Side-chain changes in a minibinder against a single-stranded DNA-binding protein

The target was the single-stranded DNA-binding protein from Eubacterium.

Target sequence: MLTNGVITHFEKLVGYRSKTYKAYFEKQDNSKNSKDGEKASHALFVAVPTLKELPFQNGDLIVIGKCSLKIDNTSEKAKSDSYRQLRNNCKVYTVSSVEPCLFGSKRMWHYELGCD

Starting binder sequence: QPKALTKEEAREAYRMIKEAKRAGKLSKKTLRKIAKLYGEKAESSPRYMAHVMKQLANSDSFSEEEFVKTFAAD

This is the structural model for those sequences.
Amino acid sequence: MLTNGVITHFEKLVGYRSKTYKAYFEKQDNSKNSKDGEKASHALFVAVPTLKELPFQNGDLIVIGKCSLKIDNTSEKAKSDSYRQLRNNCKVYTVSSVEPCLFGSKRMWHYELGCD
Amino acid sequence: QPKALTKEEAREAYRMIKEAKRAGKLSKKTLRKIAKLYGEKAESSPRYMAHVMKQLANSDSFSEEEFVKTFAAD
Repeated sequence: MLTNGVITHFEKLVGYRSKTYKAYFEKQDNSKNSKDGEKASHALFVAVPTLKELPFQNGDLIVIGKCSLKIDNTSEKAKSDSYRQLRNNCKVYTVSSVEPCLFGSKRMWHYELGCD
Repeated sequence: QPKALTKEEAREAYRMIKEAKRAGKLSKKTLRKIAKLYGEKAESSPRYMAHVMKQLANSDSFSEEEFVKTFAAD
């Protein structure tokens, strides 16, 4: 299995509309001393296997697991209130780097997300 | 242009994993070292490649052919 769970991704540019993805994710408690890279400063590493482009961008939100909370875009107040509720009730990571790896063997095609 | 392992590189990775597994030394650290060796050639993160190698090594289909199918270009 190429994944160890699911994530819920909230896409900032479309009002934090959300979608779940099967993913490999790894929390990084000692990011300053990572042997995998010189500045492994991200709190969360996520790999999302895919055969197509996905809409991940910096500033998007990630919650580990399937999250039922939604951002309500019917007004600015509703959006602000639901955003606050999401952050108050879930561990929310913010995407800080996105690397598409859509080349080589198709079995290895994925996106890498650095999240904090 | 393919940014994957060659078939021989995939076979080499399989052999390293197989030997480490047989020796009881297939640790997360060993997987990361092997994945780092080949990850740069495939332009893939050592973390993700190590995870995929671990999954293949623990599967009933662990084989040289599966490594070639997974990591090598056609």

All structures and binding effects here were computed, not measured, and may be mistaken.

Trial 1 introduced S45E+Y48W+V52I+K69R into the binder, and predicted recognition of the target was far poorer. In the starting design, which remained the baseline, S45 lay against target F45 and E112, Y48 against target Y24, A47, M108 and H110, V52 against target L2 and M108, and K69 against target R107. The variant had no reliable bound pose. Crowding by larger side chains, or repulsion between the new glutamate and target E112, may have been responsible.

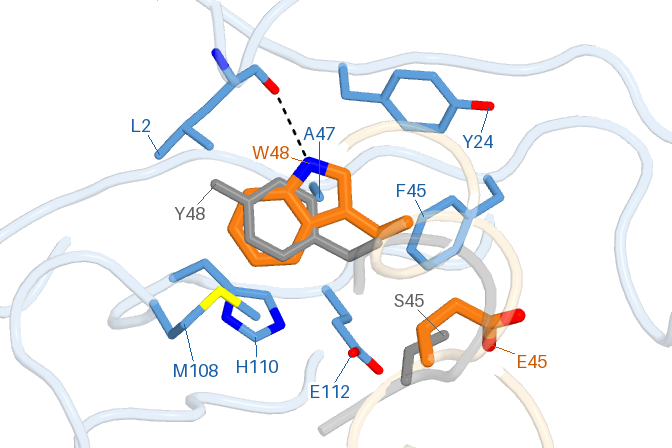
Y48W and S45E near target Y24, F45, M108 and E112, with old side chains in gray, new ones in orange and target residues in blue. Throughout, dashed lines are the polar contacts of just the one model drawn; some don't hold up in repeat predictions, and the text doesn't count them.

Trial 2 tested S44I, which improved predicted binding. This loop serine had only grazed target M108 and H110, whereas isoleucine packed against target C101, F103 and H110. The added hydrophobic contact probably helped in this setting. Meanwhile, binder R47 gained a salt bridge to target E26, and binder K28 lost one. S44I entered the baseline.

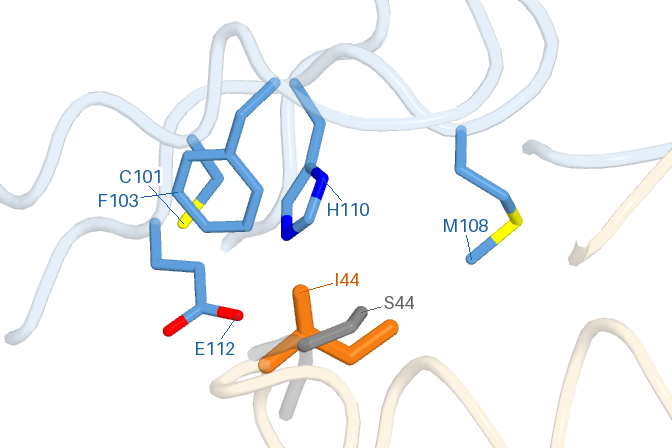
S44I beside target C101, F103, M108 and H110.

When M16L was applied in trial 3, binding was expected to stay about the same. Neither side chain at this helix 1 position touched the target steadily, which probably explains the indifference. The change was not kept.

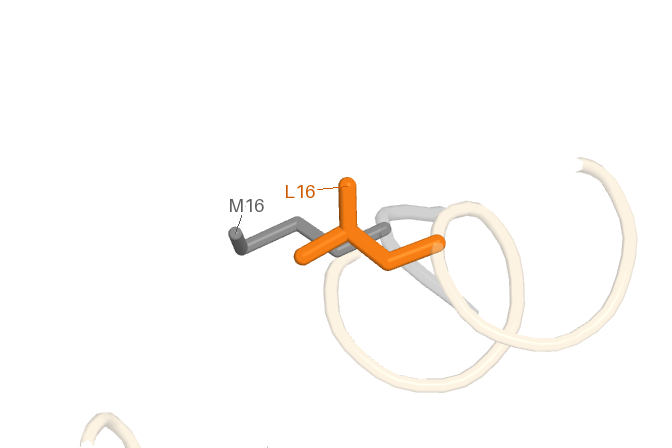
M16L, with no target residue near enough to draw.

Trial 4 compared K33A+I44L+V52L+T70N with the baseline, and the baseline was by far the better predicted binder. K33 had no steady contact, but I44 and V52 met largely hydrophobic target surfaces, and T70 in helix 4 hydrogen-bonded to target S105 and R107. The variant could not be placed confidently, so the damaging change could not be identified.

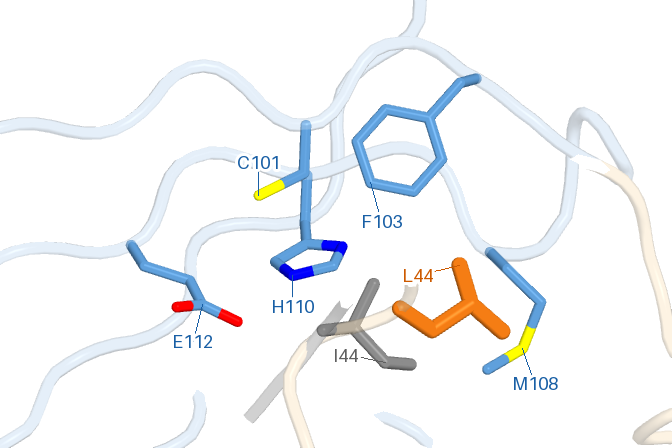
I44L beside target C101, F103 and H110.

In the K3M+Y48L variant of trial 5, predicted recognition was poorer, and the baseline stood. Methionine lost the contact that loop residue K3 had made with target F103. In helix 3, leucine kept most of the tyrosine's partners but no longer reached target F45, suggesting that it filled the site less well. The salt bridge from binder R32 to target E26 also disappeared.

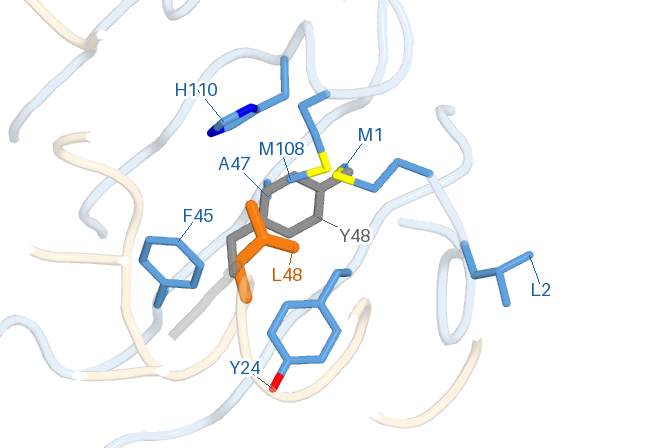
Y48L among target Y24, F45, A47, M108 and H110.

Trial 6 tested H51M, which impaired predicted binding and was dropped. The histidine in helix 3 had hydrogen-bonded to the backbone of target M1 and L2. Methionine rested on target Y24 and F45 but made no such bonds, so packing alone apparently did not replace a ring with polar atoms.

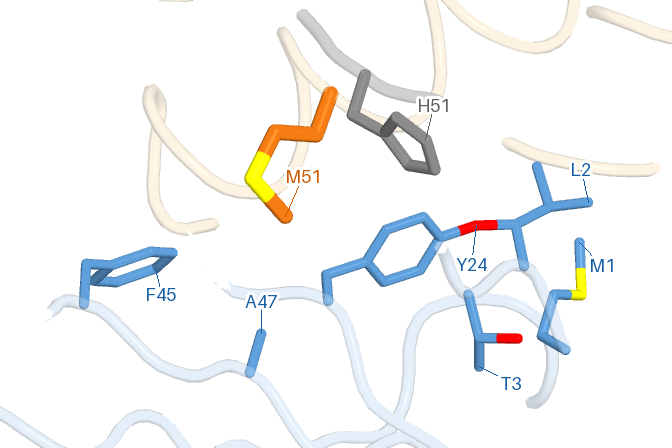
H51M near target M1, L2, Y24 and F45.

With S45A+H51Y in trial 7, binding was expected to strengthen. Alanine preserved the serine's packing on target F45 and its backbone hydrogen bond to target E112. Tyrosine stretched across target L2, T3, N4 and Y24 and hydrogen-bonded to the backbone of T3. A larger ring that still offered a hydrogen bond was a plausible explanation, although neither change was tested alone. Both joined the baseline.

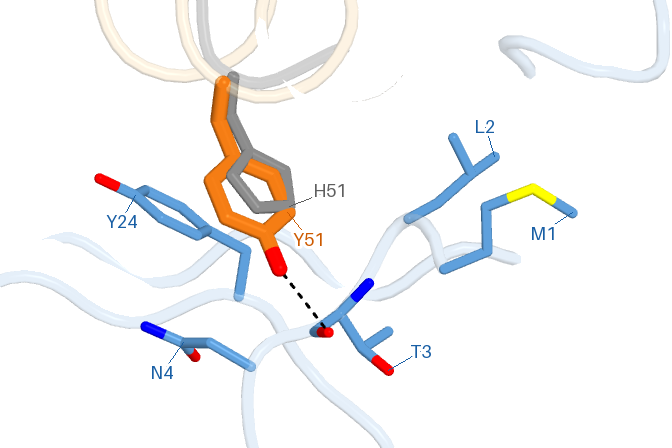
H51Y beside target L2, T3, N4 and Y24.

Between R32K+Y51S+K69M+F71M and the baseline in trial 8, the prediction heavily favored the baseline. Lysine did not maintain the salt bridge from R32 in helix 2 to target E26, despite its matching charge. The short S51 lost target T3 and N4, including the hydrogen bond. M69 and M71 kept their predecessors' contacts, making the first two changes the likelier causes.

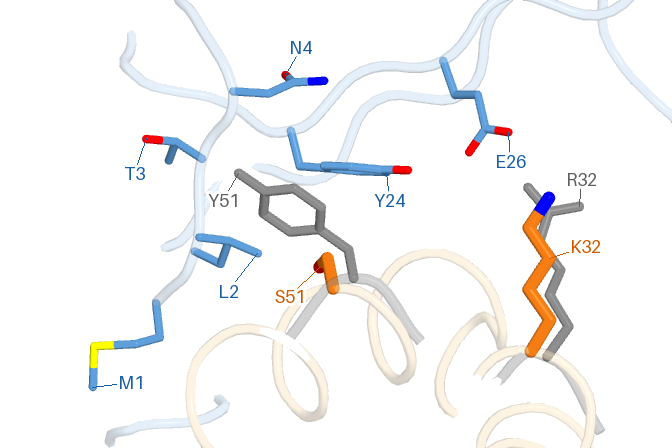
Y51S and R32K near target T3, N4, Y24 and E26.

In the R32Y+A45P+Y48F+E66K variant of trial 9, computed recognition was far poorer, and no dependable pose emerged. The changes removed the charge paired with target E26, stiffened the loop beside target F45 and took away the hydroxyl of Y48. E66K also turned the salt-bridge partner of target R107 into a like charge. Any of these could have mattered, and none was kept.

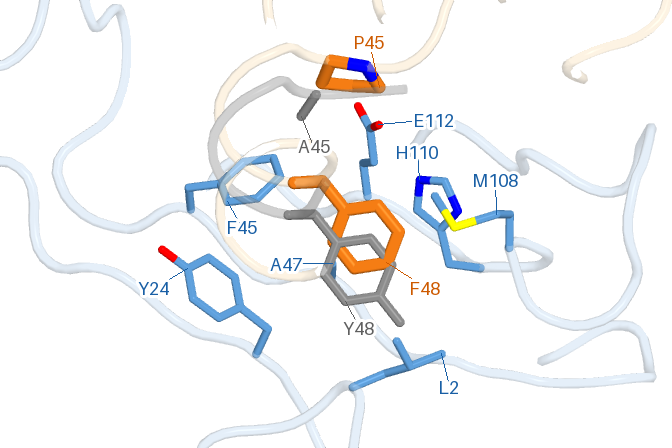
Y48F and A45P near target Y24, F45, H110 and E112.

Trial 10 tested A42M+I44S+A45P+A72V, which hardly moved predicted binding and left the baseline in place. Positions 42 and 72 remained at the fringe of the interface. I44 had touched target M108 and H110, and A45 target F45 and E112, yet their replacements only brushed E112. The contacts did not readily explain this tolerance, though a new hydrogen bond from binder Y48 to the backbone of target L2 may have compensated.

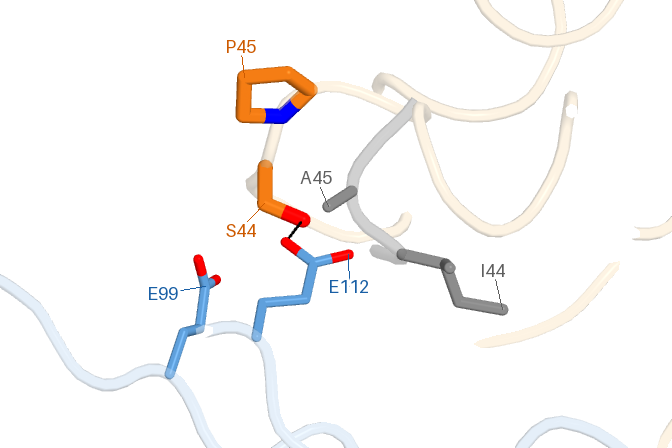
I44S and A45P near target E99 and E112, with the old binder laid onto the new pose.

When K3L+V52I was applied in trial 11, binding was expected to weaken, so the pair was discarded. L3 still touched target F103, and I52 in helix 3 still touched target L2 and M108. These unchanged partners offered no explanation for the decline.

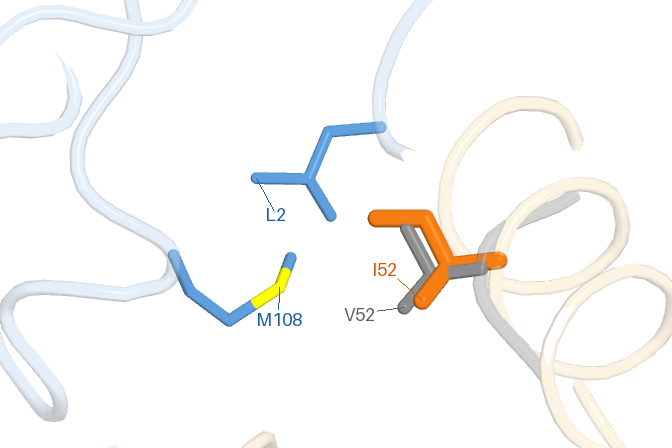
V52I beside target L2 and M108.

Trial 12 set R47A+Y51V against the baseline, which remained much the better predicted binder. In helix 3, alanine touched target F45 but gave up the arginine's salt bridge to target E26 and hydrogen bond to target Q28. V51 lost target T3 and N4, as serine had, again suggesting that this position needed reach as well as a hydrogen-bonding group.

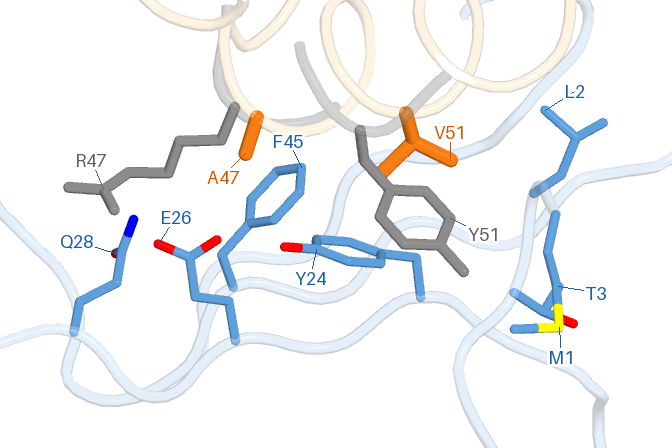
Y51V and R47A near target T3, Y24, E26, Q28 and F45.

In the Y48R variant of trial 13, predicted recognition was far poorer. The tyrosine had nestled among target L2, Y24, F45, A47, M108 and H110, and with arginine the binder found no convincing pose. Placing a charge in this mostly hydrophobic site was probably costly. Y48 stayed.

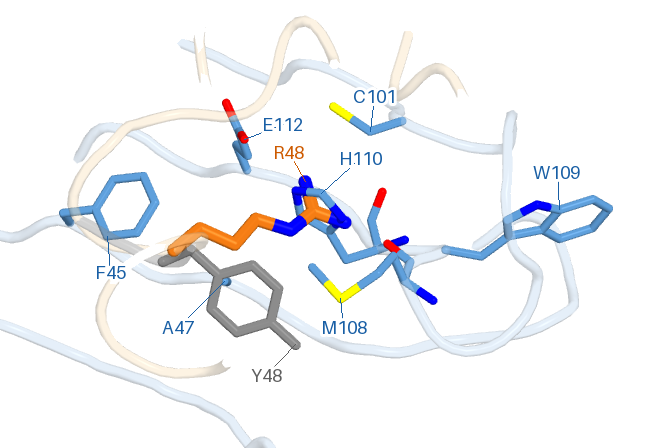
Y48R near target F45, A47, M108 and H110, with the variant laid onto the baseline pose.

Trial 14 tested K3S+A42V+R47K+T70I, which impaired modelled binding and was set aside. S3 lost the packing on target F103, while position 42 stayed peripheral. K47 kept the hydrogen bond to target Q28 but not the salt bridge to target E26. I70 lay against target R107 without the threonine's hydrogen bond to it. Several separate losses may have added up.

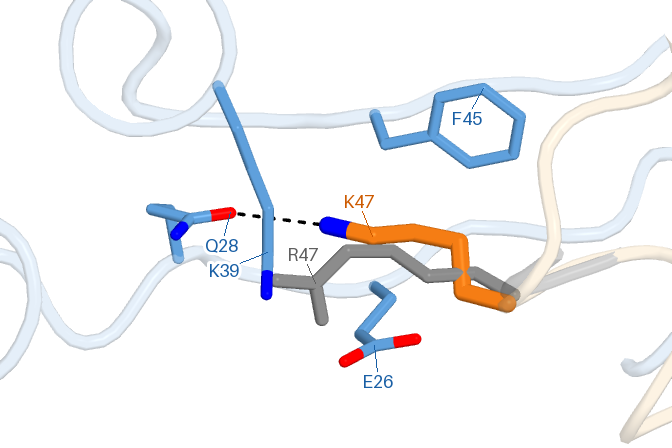
R47K near target E26, Q28 and F45.

With Y48G+V52D in trial 15, binding was expected to weaken sharply, and the baseline was retained. Glycine removed the ring at the center of the interface, and aspartate put a charge where valine had met target L2 and M108. No trustworthy pose remained, probably because both changes undermined the same hydrophobic patch.

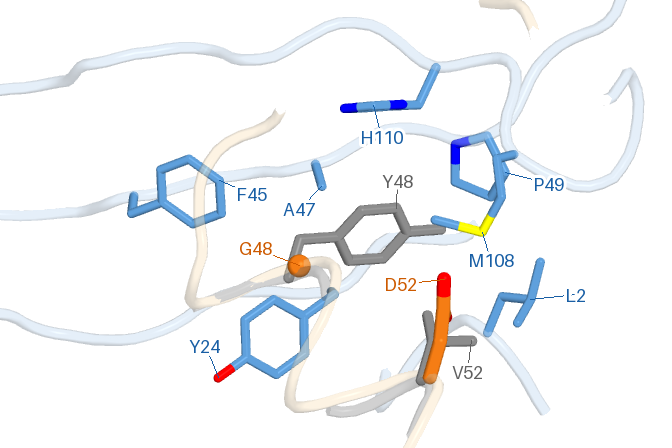
Y48G and V52D near target L2, Y24, F45 and M108, with the variant laid onto the baseline pose.

Of A4L+R32D+A42D+R47Y and the baseline in trial 16, the far better predicted binder was the baseline. Both arginines had formed salt bridges with target E26, which an aspartate at position 32 might instead repel. The small A4 and A42 had sat by target G104 and F103, respectively. The variant's placement was too uncertain to separate these effects.

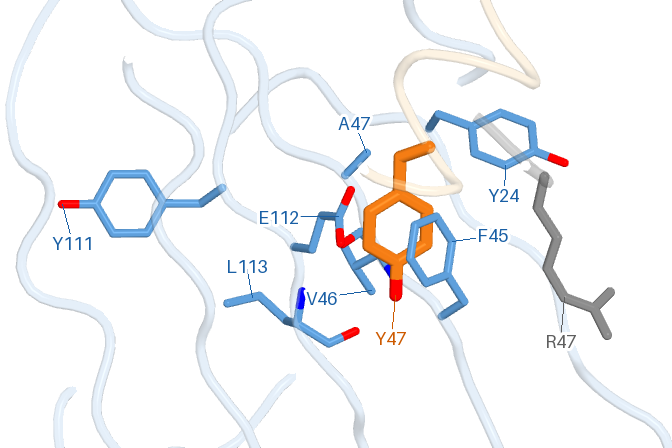
R47Y near target Y24, F45 and E112, with the variant laid onto the baseline pose.

In the K3R variant of trial 17, predicted recognition was essentially unchanged. Arginine only skimmed target F103, where lysine had packed, but binder P2 and I44 picked up contact with that ring, perhaps offsetting the loss. The baseline kept K3.

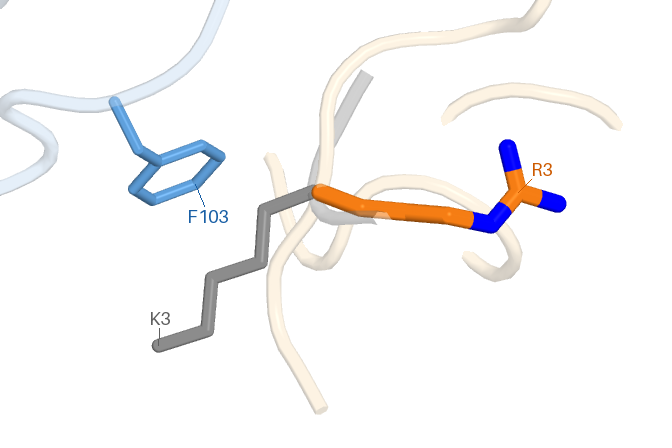
K3R beside target F103.

Trial 18 tested K3R+R47E+Y48H+A72Y, which greatly impaired predicted binding and was dropped. K3R had been tolerated alone, and A72 lay at the interface's edge. Suspicion therefore fell on the charge reversal beside target E26 and on the smaller, more polar ring at position 48, though there was no reliable pose to confirm either.

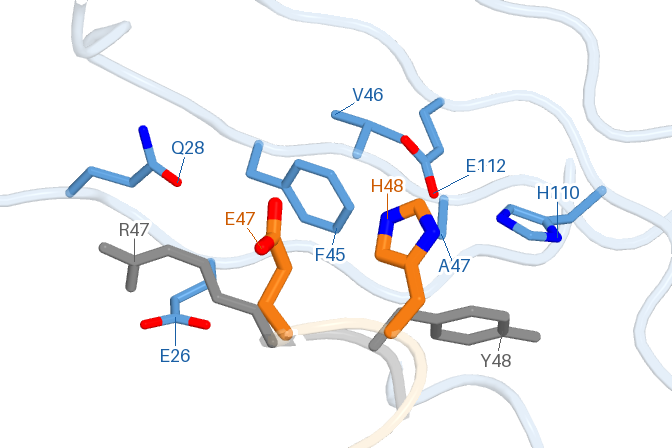
Y48H and R47E near target E26, Q28, F45 and H110, with the variant laid onto the baseline pose.

When Q1S+E43G+R47P+A73K was applied in trial 19, binding was expected to strengthen greatly, and the variant became the baseline. Positions 1 and 73 had no steady target contact before or after. G43 gave up the glutamate's packing on target F103, and P47 exchanged the arginine's bonds to target E26 and Q28 for packing on target F45. Binder Y48 gained a hydrogen bond to the backbone of target L2, but that bond had also appeared in variants that did not improve. Glycine may have relaxed the loop while proline steadied the beginning of helix 3, although no single change could be credited.

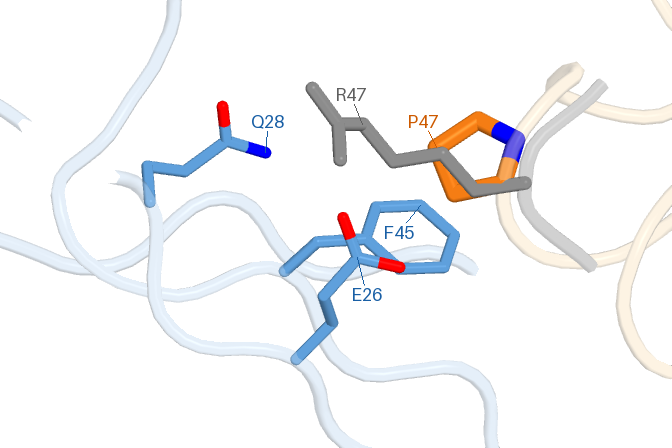
R47P beside target E26, Q28 and F45.

The best design overall carried Q1S+E43G+S44I+S45A+R47P+H51Y+A73K. It was predicted to bind far better than the start, with a confidently modelled interface.

Final binder sequence: SPKALTKEEAREAYRMIKEAKRAGKLSKKTLRKIAKLYGEKAGIAPPYMAYVMKQLANSDSFSEEEFVKTFAKD

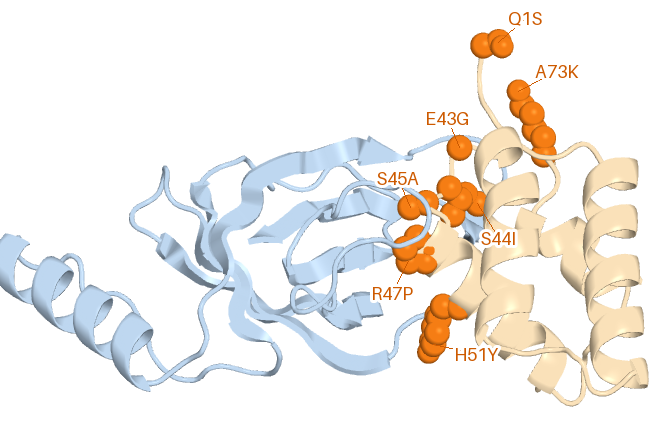
The whole final complex, with the target in pale blue, the binder in pale orange and side chains that differ from the start as orange spheres.

Against this target, the predictions favored an interface built around binder helix 3. Y48 filled the site lined by target L2, Y24, F45, A47, M108 and H110, and the compact V52 covered target L2 and M108. Every variant that replaced either fared worse, although only Y48R was tested alone. Binder position 51 did best with a ring able to hydrogen-bond to the target's N-terminal backbone, with tyrosine in the best design.

Around that center, the favored design paired binder R32 with target E26 and binder E66 with target R107. Binder T70 hydrogen-bonded to target S105 and R107, and binder K3 and F71 rested on target F103 and M108, respectively. The stretch leading into helix 3 allowed more variety, and did best with G43, a hydrophobic I44, a small A45 and P47. The predictions argued against charged or smaller residues at position 48, against methionine or short side chains at position 51 and, on the evidence of combined changes only, against like charges facing target E26 or R107.